Biochemist: The target is transcription factor bHLH96-like, from Cucurbita.

Target sequence: MASTDRSNSSNPNNVIDIEVSMAECHARIKIRCRKFPKQLRKIVSGLHSLRLTVLQLNVSTAHQIALYSFTLKVEEDCALCSEEEISRGVYQLLCRIQEEAFSV

Starting nanobody, numbered sequentially along the chain: QVQLQESGGGLVQPGGSLRLSCAASGLISSNNFMSWYRQAPGKERELVATTFGGGGSTQYADSVKGRFTISRDNAKNTVSLQMNSLKPEDTAVYYCNLVLIGGGRETDYWGQGTQVTVSS

The predicted pose of the binder on its target:
């Protein structure tokens, strides 16, 4: 299981924590991060573009923190071949989404 | 082009119930969010409830948890909002929203809104 726990580069107080596990052609991803408007739909859109199809989604929020849990199908044409690659790709996706949300 | 048609709004007494319905016309994939938003006079539009077509997950605004239930019928491309234990602060225009996801892009569709009024 791969895990990424590091601050967003444009806002060091905004921690993004990602856990990934893979089994066969499926992946499970848990994301803990600050919640932002429209963030969930943008995450789903980004996962789709990475050829990771969302099969199940659970969301829990408390105060300003979101916990997203995804069960994903790893499509045959997905270029991400490992838990580490998926974790990095998802982290980069989240950084882009949150940087756009911080822009004024 | 997808069009959304809402129904079920009206006037109801506090403590009453209403069921809103929204039908999407056109072809839609299962990779979408169907949601209800509401807007009271002088306030910003706020998310009430949302559901994901691919896996059935649902989310609610804190102010409606336990009272409202969103449901969808993918075969009919409809989403409903069952509203129980209605309060005067639930008075608003309720809007259906569809977000289609494809190729890493999002496309929003909005209904025209249906008025819900909770008053004695």
């Amino acid at each position: 299981m791969a895990s990424t726990d590091r601050s967003n580069s444009s806002n060091p107080n905004n921690v993004i924590d990602i856990e990934v596990s893979m089994a066969e052609c499926h992946a499970r991803i848990k994301i803990r991060c600050r919640k932002f408007p429209k963030q969930l739909r943008k995450i789903v859109s980004g996962l789709h573009s990475l050829r990771l199809t969302v099969l199940q989604l659970n969301v829990s929020t408390a105060h300003q923190i979101a916990l997203y849990s995804f069960t994903l199908k790893v499509e045959e044409d997905c270029a991400l071949c490992s838990e580490e690659e998926i974790s990095r790709g998802v982290y980069q996706l989240l950084c882009r989404i949150q940087e756009e949300a911080f822009s004024v | 082009q997808v069009q959304l048609q809402e129904s079920g709004g009206g006037l109801v007494q506090p403590g009453g119930s209403l069921r809103l319905s929204c039908a999407a016309s056109g072809l839609i994939s299962s990779n979408n969010f169907m949601s209800w938003y509401r807007q009271a006079p002088g306030k910003e539009r706020e998310l009430v409830a949302t559901t994901f077509g691919g896996g059935g997950s649902t989310q609610y605004a804190d102010s409606v948890k336990g009272r409202f239930t969103i449901s969808r019928d993918n075969a009919k491309n409809t989403v409903s909002l069952q509203m129980n234990s209605l309060k005067p602060e639930d008075t608003a225009v309720y809007y259906c929203n569809l977000v289609l996801i494809g190729g890493g892009r999002e496309t929003d569709y909005w209904g025209q809104g249906t008025q819900v009024t909770v008053s004695s």

Structural biologist: All structures and binding outcomes here are computed, not measured.

Biochemist: Is the N31→I + Q59→L variant expected to keep, gain or lose binding?

Structural biologist: Likely to gain. In CDR1, I31 packs against target H48, which asparagine only grazed. In CDR2, L59 has less contact with target V59 than glutamine had, and binder R105 loses a backbone hydrogen bond to target S45. The new packing may outweigh those losses, though neither swap is isolated. Both stay in the incumbent, our best design so far.

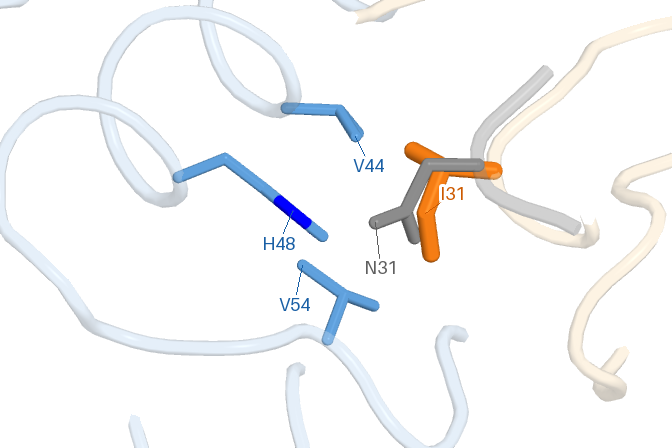
N31→I near target V44, H48 and V54, with the old side chain gray, the new one orange and target residues blue. Each close-up shows one of several predicted models, with close polar atoms joined by dashes; the description keeps to bonds found in a majority of the models.

Biochemist: Claim: F52→N + S57→R binds better than the incumbent. Agree?

Structural biologist: Disagree; it is predicted to be far worse, with no reliable binding mode. In CDR2, F52 lay against target V54 and L57, while S57 hydrogen-bonded to the backbone of that same strand. Losing the greasy ring or crowding the strand with arginine could each be responsible.

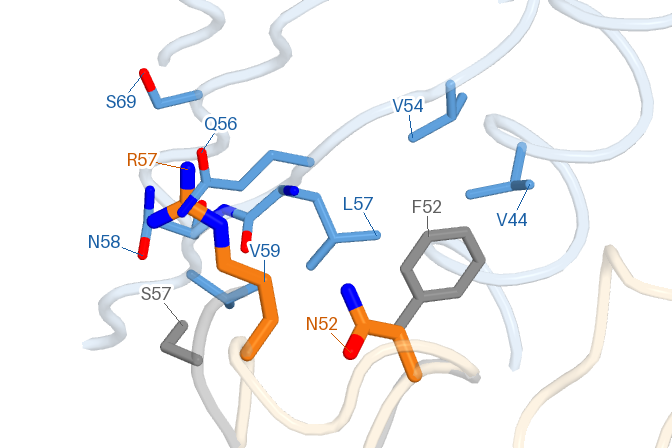
S57→R and F52→N overlaid on the incumbent's pose, near target V54, L57, N58 and V59.

Biochemist: Does F52→L + E106→K bind more tightly?

Structural biologist: No; predicted binding is far weaker, and the complex becomes uncertain. Leucine offers target V54 and L57 less surface than the ring did. In CDR3, E106 formed a salt bridge with target R41 and leaned on K42 and S45. Lysine there would face two positive charges, but I can't separate the swaps.

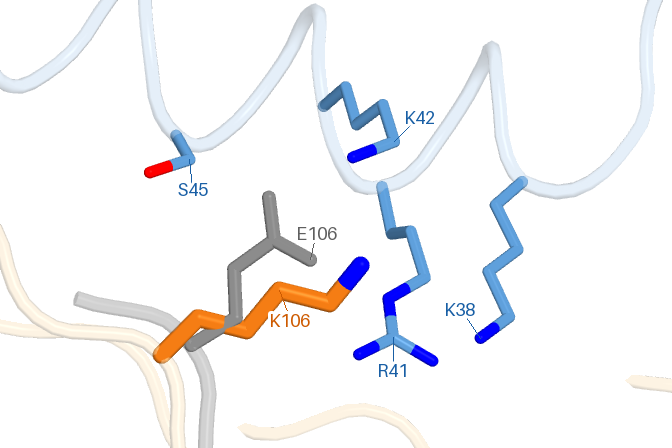
E106→K overlaid on the incumbent's pose, near target R41, K42 and S45.

Biochemist: Is D108→W worse at binding?

Structural biologist: Yes, far worse in the prediction, with no convincing placement. D108, in CDR3, made another salt bridge to target R41. Tryptophan removes the charge and adds bulk, which suggests that R41 needs its acidic partner.

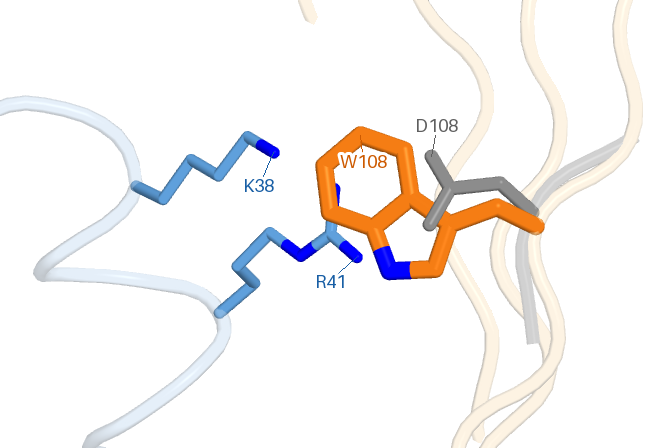
D108→W overlaid on the incumbent's pose, near target K38 and R41.

Biochemist: Should F33→Q keep, gain or lose binding?

Structural biologist: Likely to lose a great deal; the nanobody no longer docks dependably. The F33 ring in CDR1 touched target L40, R41 and V44 on the helix and L57 on the strand. Polar glutamine is presumably a poor cover for that largely hydrophobic patch.

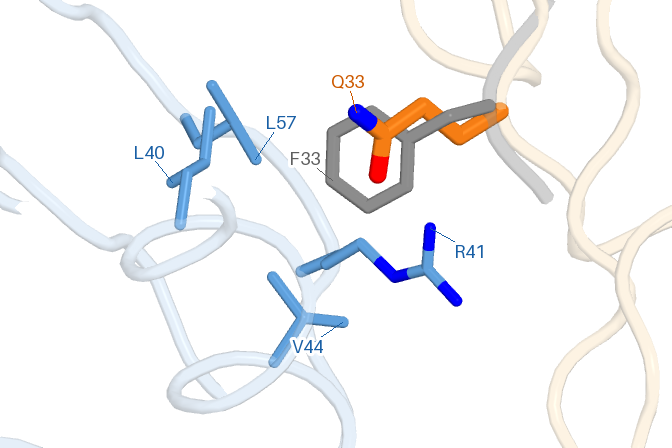
F33→Q overlaid on the incumbent's pose, near target L40, R41, V44 and L57.

Biochemist: Claim: F52→Y improves on the incumbent. Agree?

Structural biologist: Agree, it is predicted to bind better. Tyrosine keeps the packing against target V54 and L57, extends it to V44, and hydrogen-bonds to the backbone of V54. The ring apparently suits the nonpolar surface while the hydroxyl finds a polar partner. Y52 is carried forward.

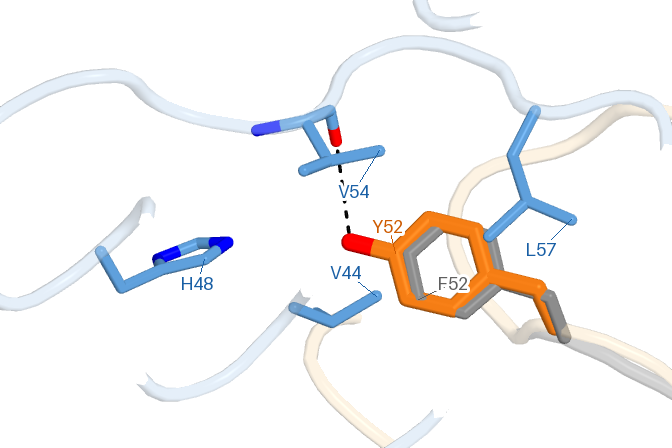
F52→Y near target V44, H48, V54 and L57.

Biochemist: Does I31→L + G104→Y tighten binding?

Structural biologist: No; modelled binding is weaker. L31 still rests on target H48, and tyrosine in CDR3 only brushes target S45 and S49, as glycine did. The losses lie elsewhere: binder Y52 leaves target V44, binder E106 leaves target K42, and binder S57 drops a hydrogen bond to target N58. Which swap causes that is unclear.

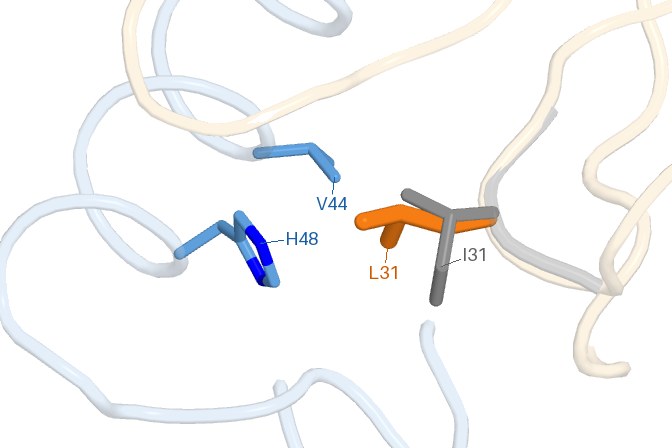
I31→L near target V44 and H48.

Biochemist: Is G55→N + S57→M a worse binder?

Structural biologist: Yes, it is computed to be worse. Both CDR2 residues paired backbone to backbone with target L57, and S57 also hydrogen-bonded to target N58 and V59. Now N55 lies against target Q56 and bonds to the L57 backbone, while M57 merely packs on target L57 and V59. Binder Y52 also slips off target V44. Packing seems a poor substitute for strand pairing.

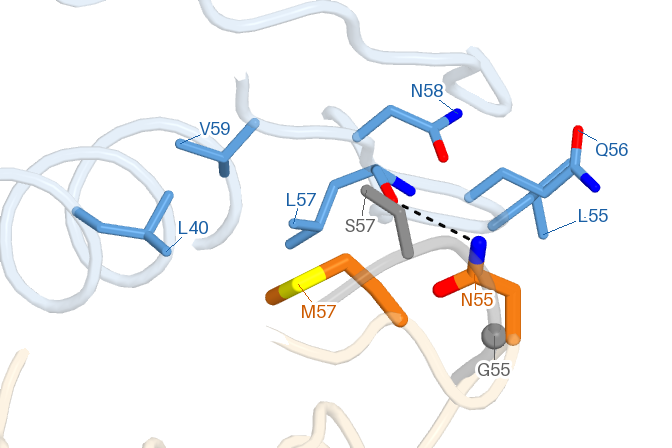
S57→M and G55→N near target Q56, L57, N58 and V59.

Biochemist: What is expected of G53→S: binding kept, gained or lost?

Structural biologist: Likely gained. Neither residue makes lasting contact with the target, but nearby binder G55 gains a backbone hydrogen bond with target L55. Serine is less flexible than glycine and may settle CDR2 into a shape that pairs better. S53 joins the incumbent.

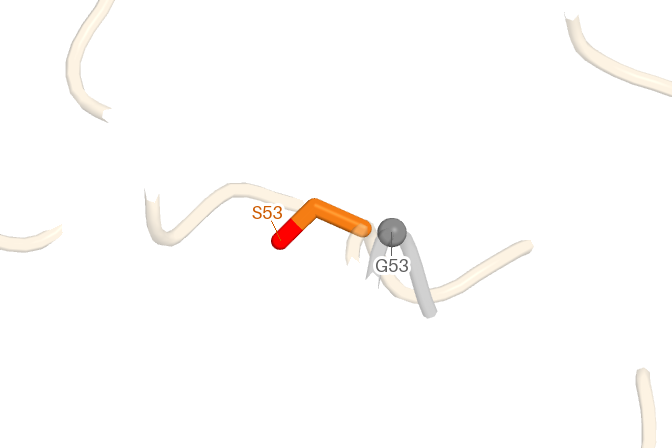
G53→S, with no target residue close enough to be drawn.

Biochemist: Claim: I101→L + R105→D is the better binder. Agree?

Structural biologist: Disagree; the prediction is far worse. In CDR3, I101 covered target V44 and S45, whereas leucine reaches only V44. Aspartate gives up arginine's faint touch on target S45. Binder S57 also loses a hydrogen bond to target N58, and binder E106 its packing on target K42. Altered branching or reversed charge could each unsettle the loop.

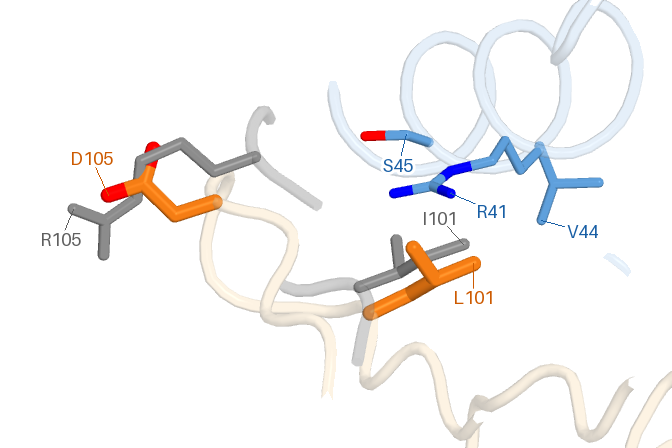
I101→L and R105→D near target R41, V44 and S45.

Biochemist: Does F33→Y + S57→D hold the target more tightly?

Structural biologist: No; it is predicted to be far weaker, without a trustworthy pose. Tyrosine would bring a hydroxyl to the patch F33 covered around target L40, V44 and L57. Aspartate would put a charge where serine bonded to the target strand. Either could be costly to bury.

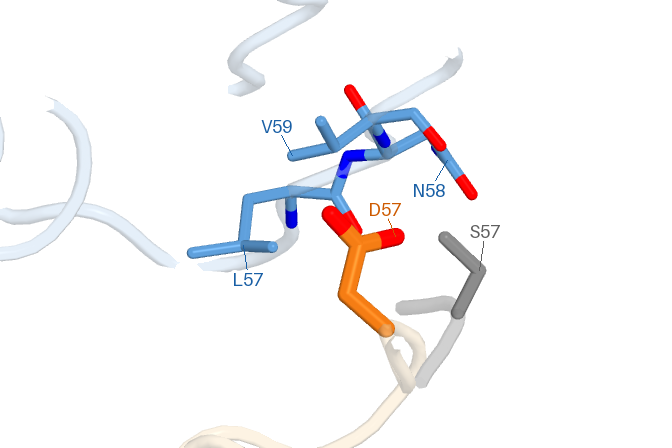
S57→D overlaid on the incumbent's pose, near target L57, N58 and V59.

Biochemist: Does E106→W bind worse than the incumbent?

Structural biologist: Yes, far worse by prediction, and no clear binding mode emerges. Glutamate sat against target R41, K42 and S45, forming a salt bridge with R41. Both lysine and tryptophan remove that acid, and this single swap strengthens the case that the basic patch needs it.

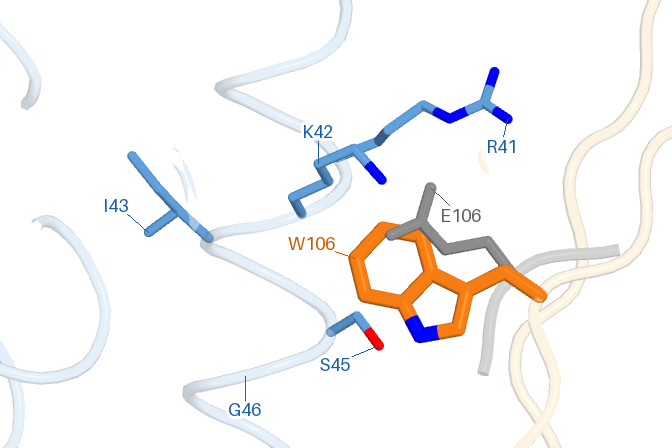
E106→W overlaid on the incumbent's pose, near target R41, K42 and S45.

Biochemist: Would I31→N keep, gain or lose binding?

Structural biologist: Likely to lose heavily. The nanobody shifts, and residue 31 leaves target H48 to graze A79. Binder F33 comes off target L57, and binder Y52 and G55 lose hydrogen bonds to target V54 and L55, respectively. Isoleucine may help anchor this design, though the starting one sat at the site with N31.

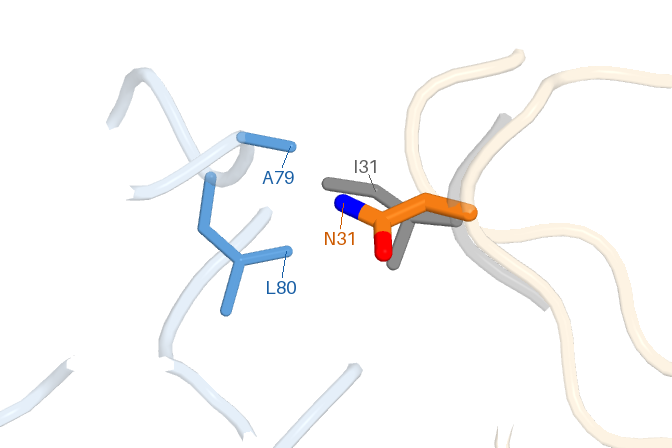
I31→N near target A79 and L80, with the old binder laid onto the new pose.

Biochemist: Claim: R105→K beats the incumbent. Agree?

Structural biologist: Disagree; predicted binding is about equal. Both residues only skim target S45, and both are long and positive, so little changes. The incumbent keeps R105.

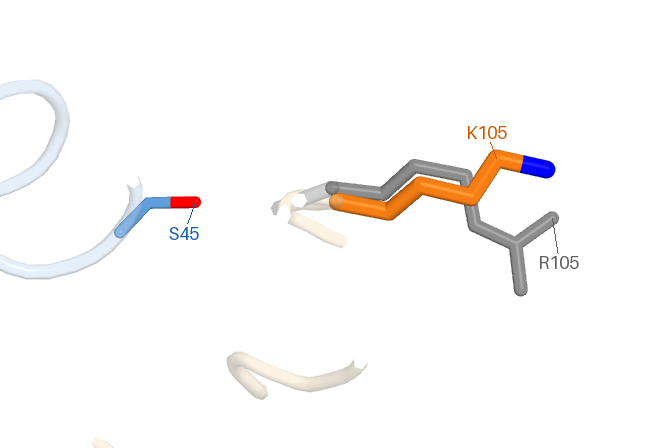
R105→K near target S45.

Biochemist: Is binding tighter with I101→S?

Structural biologist: No; it is modelled as far weaker, with the placement uncertain. Isoleucine packed against target V44 and S45, and small, polar serine probably leaves that helix surface uncovered. Together with the leucine variant, this suggests that both size and shape matter here.

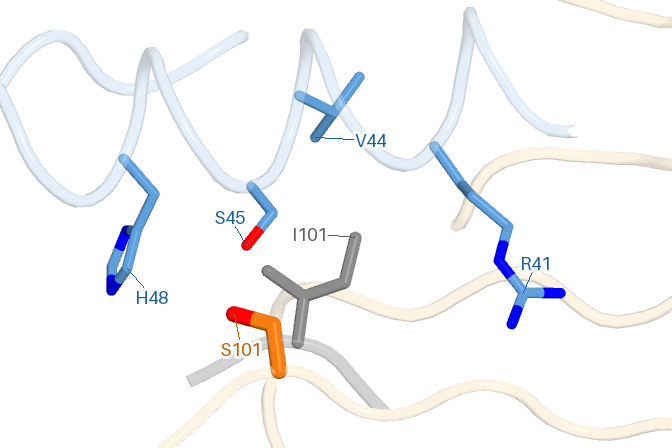
I101→S overlaid on the incumbent's pose, near target R41, V44, S45 and H48.

Biochemist: Is I31→S + S57→N worse at binding?

Structural biologist: No, it is predicted to be better. S31 only brushes target V44 and H48, giving up isoleucine's packing. N57 keeps the backbone hydrogen bonds along target L57, N58 and V59 and the packing on N58, though one of serine's bonds to N58 goes. These contacts don't explain the gain. Both swaps are carried forward.

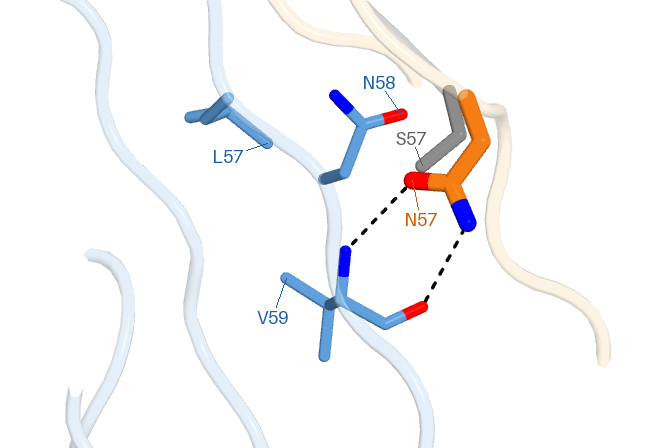
S57→N near target L57, N58 and V59.

Biochemist: Is N57→S alone expected to keep, gain or lose binding?

Structural biologist: Likely to lose a lot. Serine retains the backbone hydrogen bonds but no longer packs on target N58, and binder Y52 loses its bond to the backbone of target V54. So with S31 present, asparagine matters, and the previous gain is unlikely to come from S31 alone.

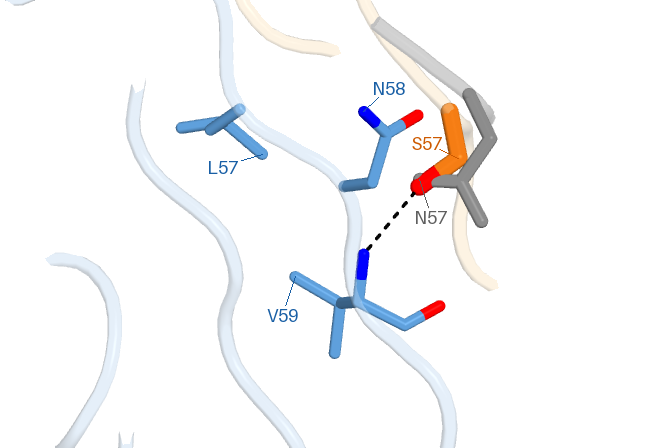
N57→S near target L57, N58 and V59.

Biochemist: Claim: G54→P + N57→S outbinds the incumbent. Agree?

Structural biologist: Disagree; predicted binding is worse. In CDR2, proline packs against target L55, which glycine hardly reached. However, S57 now engages only target L57, binder G55 loses its pairing with target L55 and L57, and binder F33 leaves target L57. The drop is smaller than with N57→S alone, so proline may partly compensate, even while disturbing the pairing.

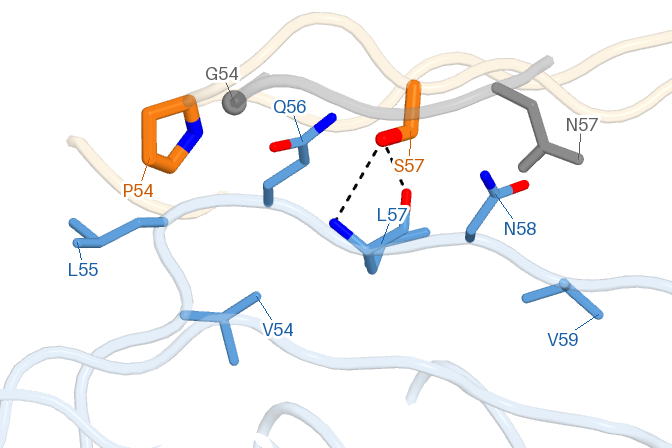
N57→S and G54→P near target L55, L57, N58 and V59.

Biochemist: Which design comes out best overall?

Structural biologist: The incumbent, carrying N31→S + F52→Y + G53→S + S57→N + Q59→L. It is predicted to bind far better than the start, with a confidently modelled interface.

Its sequence: QVQLQESGGGLVQPGGSLRLSCAASGLISSSNFMSWYRQAPGKERELVATTYSGGGNTLYADSVKGRFTISRDNAKNTVSLQMNSLKPEDTAVYYCNLVLIGGGRETDYWGQGTQVTVSS

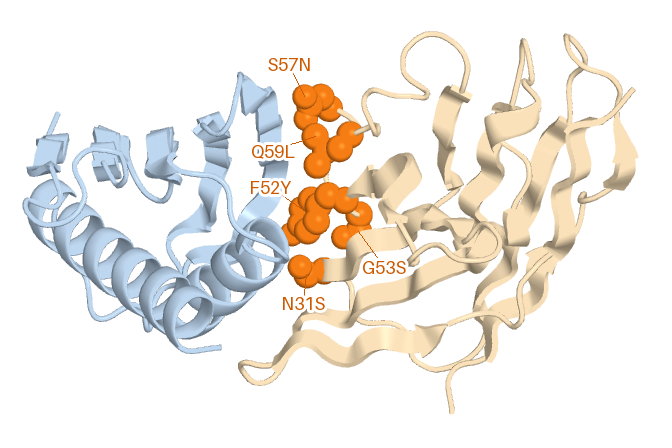
The whole final complex, with the target pale blue, the binder pale orange and the side chains that differ from the start as orange spheres.

Biochemist: What does this target want from a binder?

Structural biologist: The predictions favor three features. First comes hydrophobic cover for the target's helix and neighboring strand: binder F33 over target L40, V44 and L57, binder I101 against target V44, S45 and H48, and binder Y52, whose ring packs while its hydroxyl can reach the backbone of target V54.

Second is backbone pairing between CDR2 and the target strand from L55 to V59. Binder G55 and a compact, neutral, polar residue at 57, preferably asparagine, supply it, apparently helped by binder S53.

Third is negative charge facing the basic end of the target helix. In the best design, binder D108 forms a salt bridge with target R41, and binder E106 with target K42.

The predictions argue against replacing either acid with a bulky neutral residue, or making binder positions 33 and 101 polar. Less certainly, since those swaps came in pairs, they disfavor losing the ring at 52 or putting long or charged side chains at 57. Binder position 105 tolerates lysine, while position 31 depends on its context and should be judged together with 57.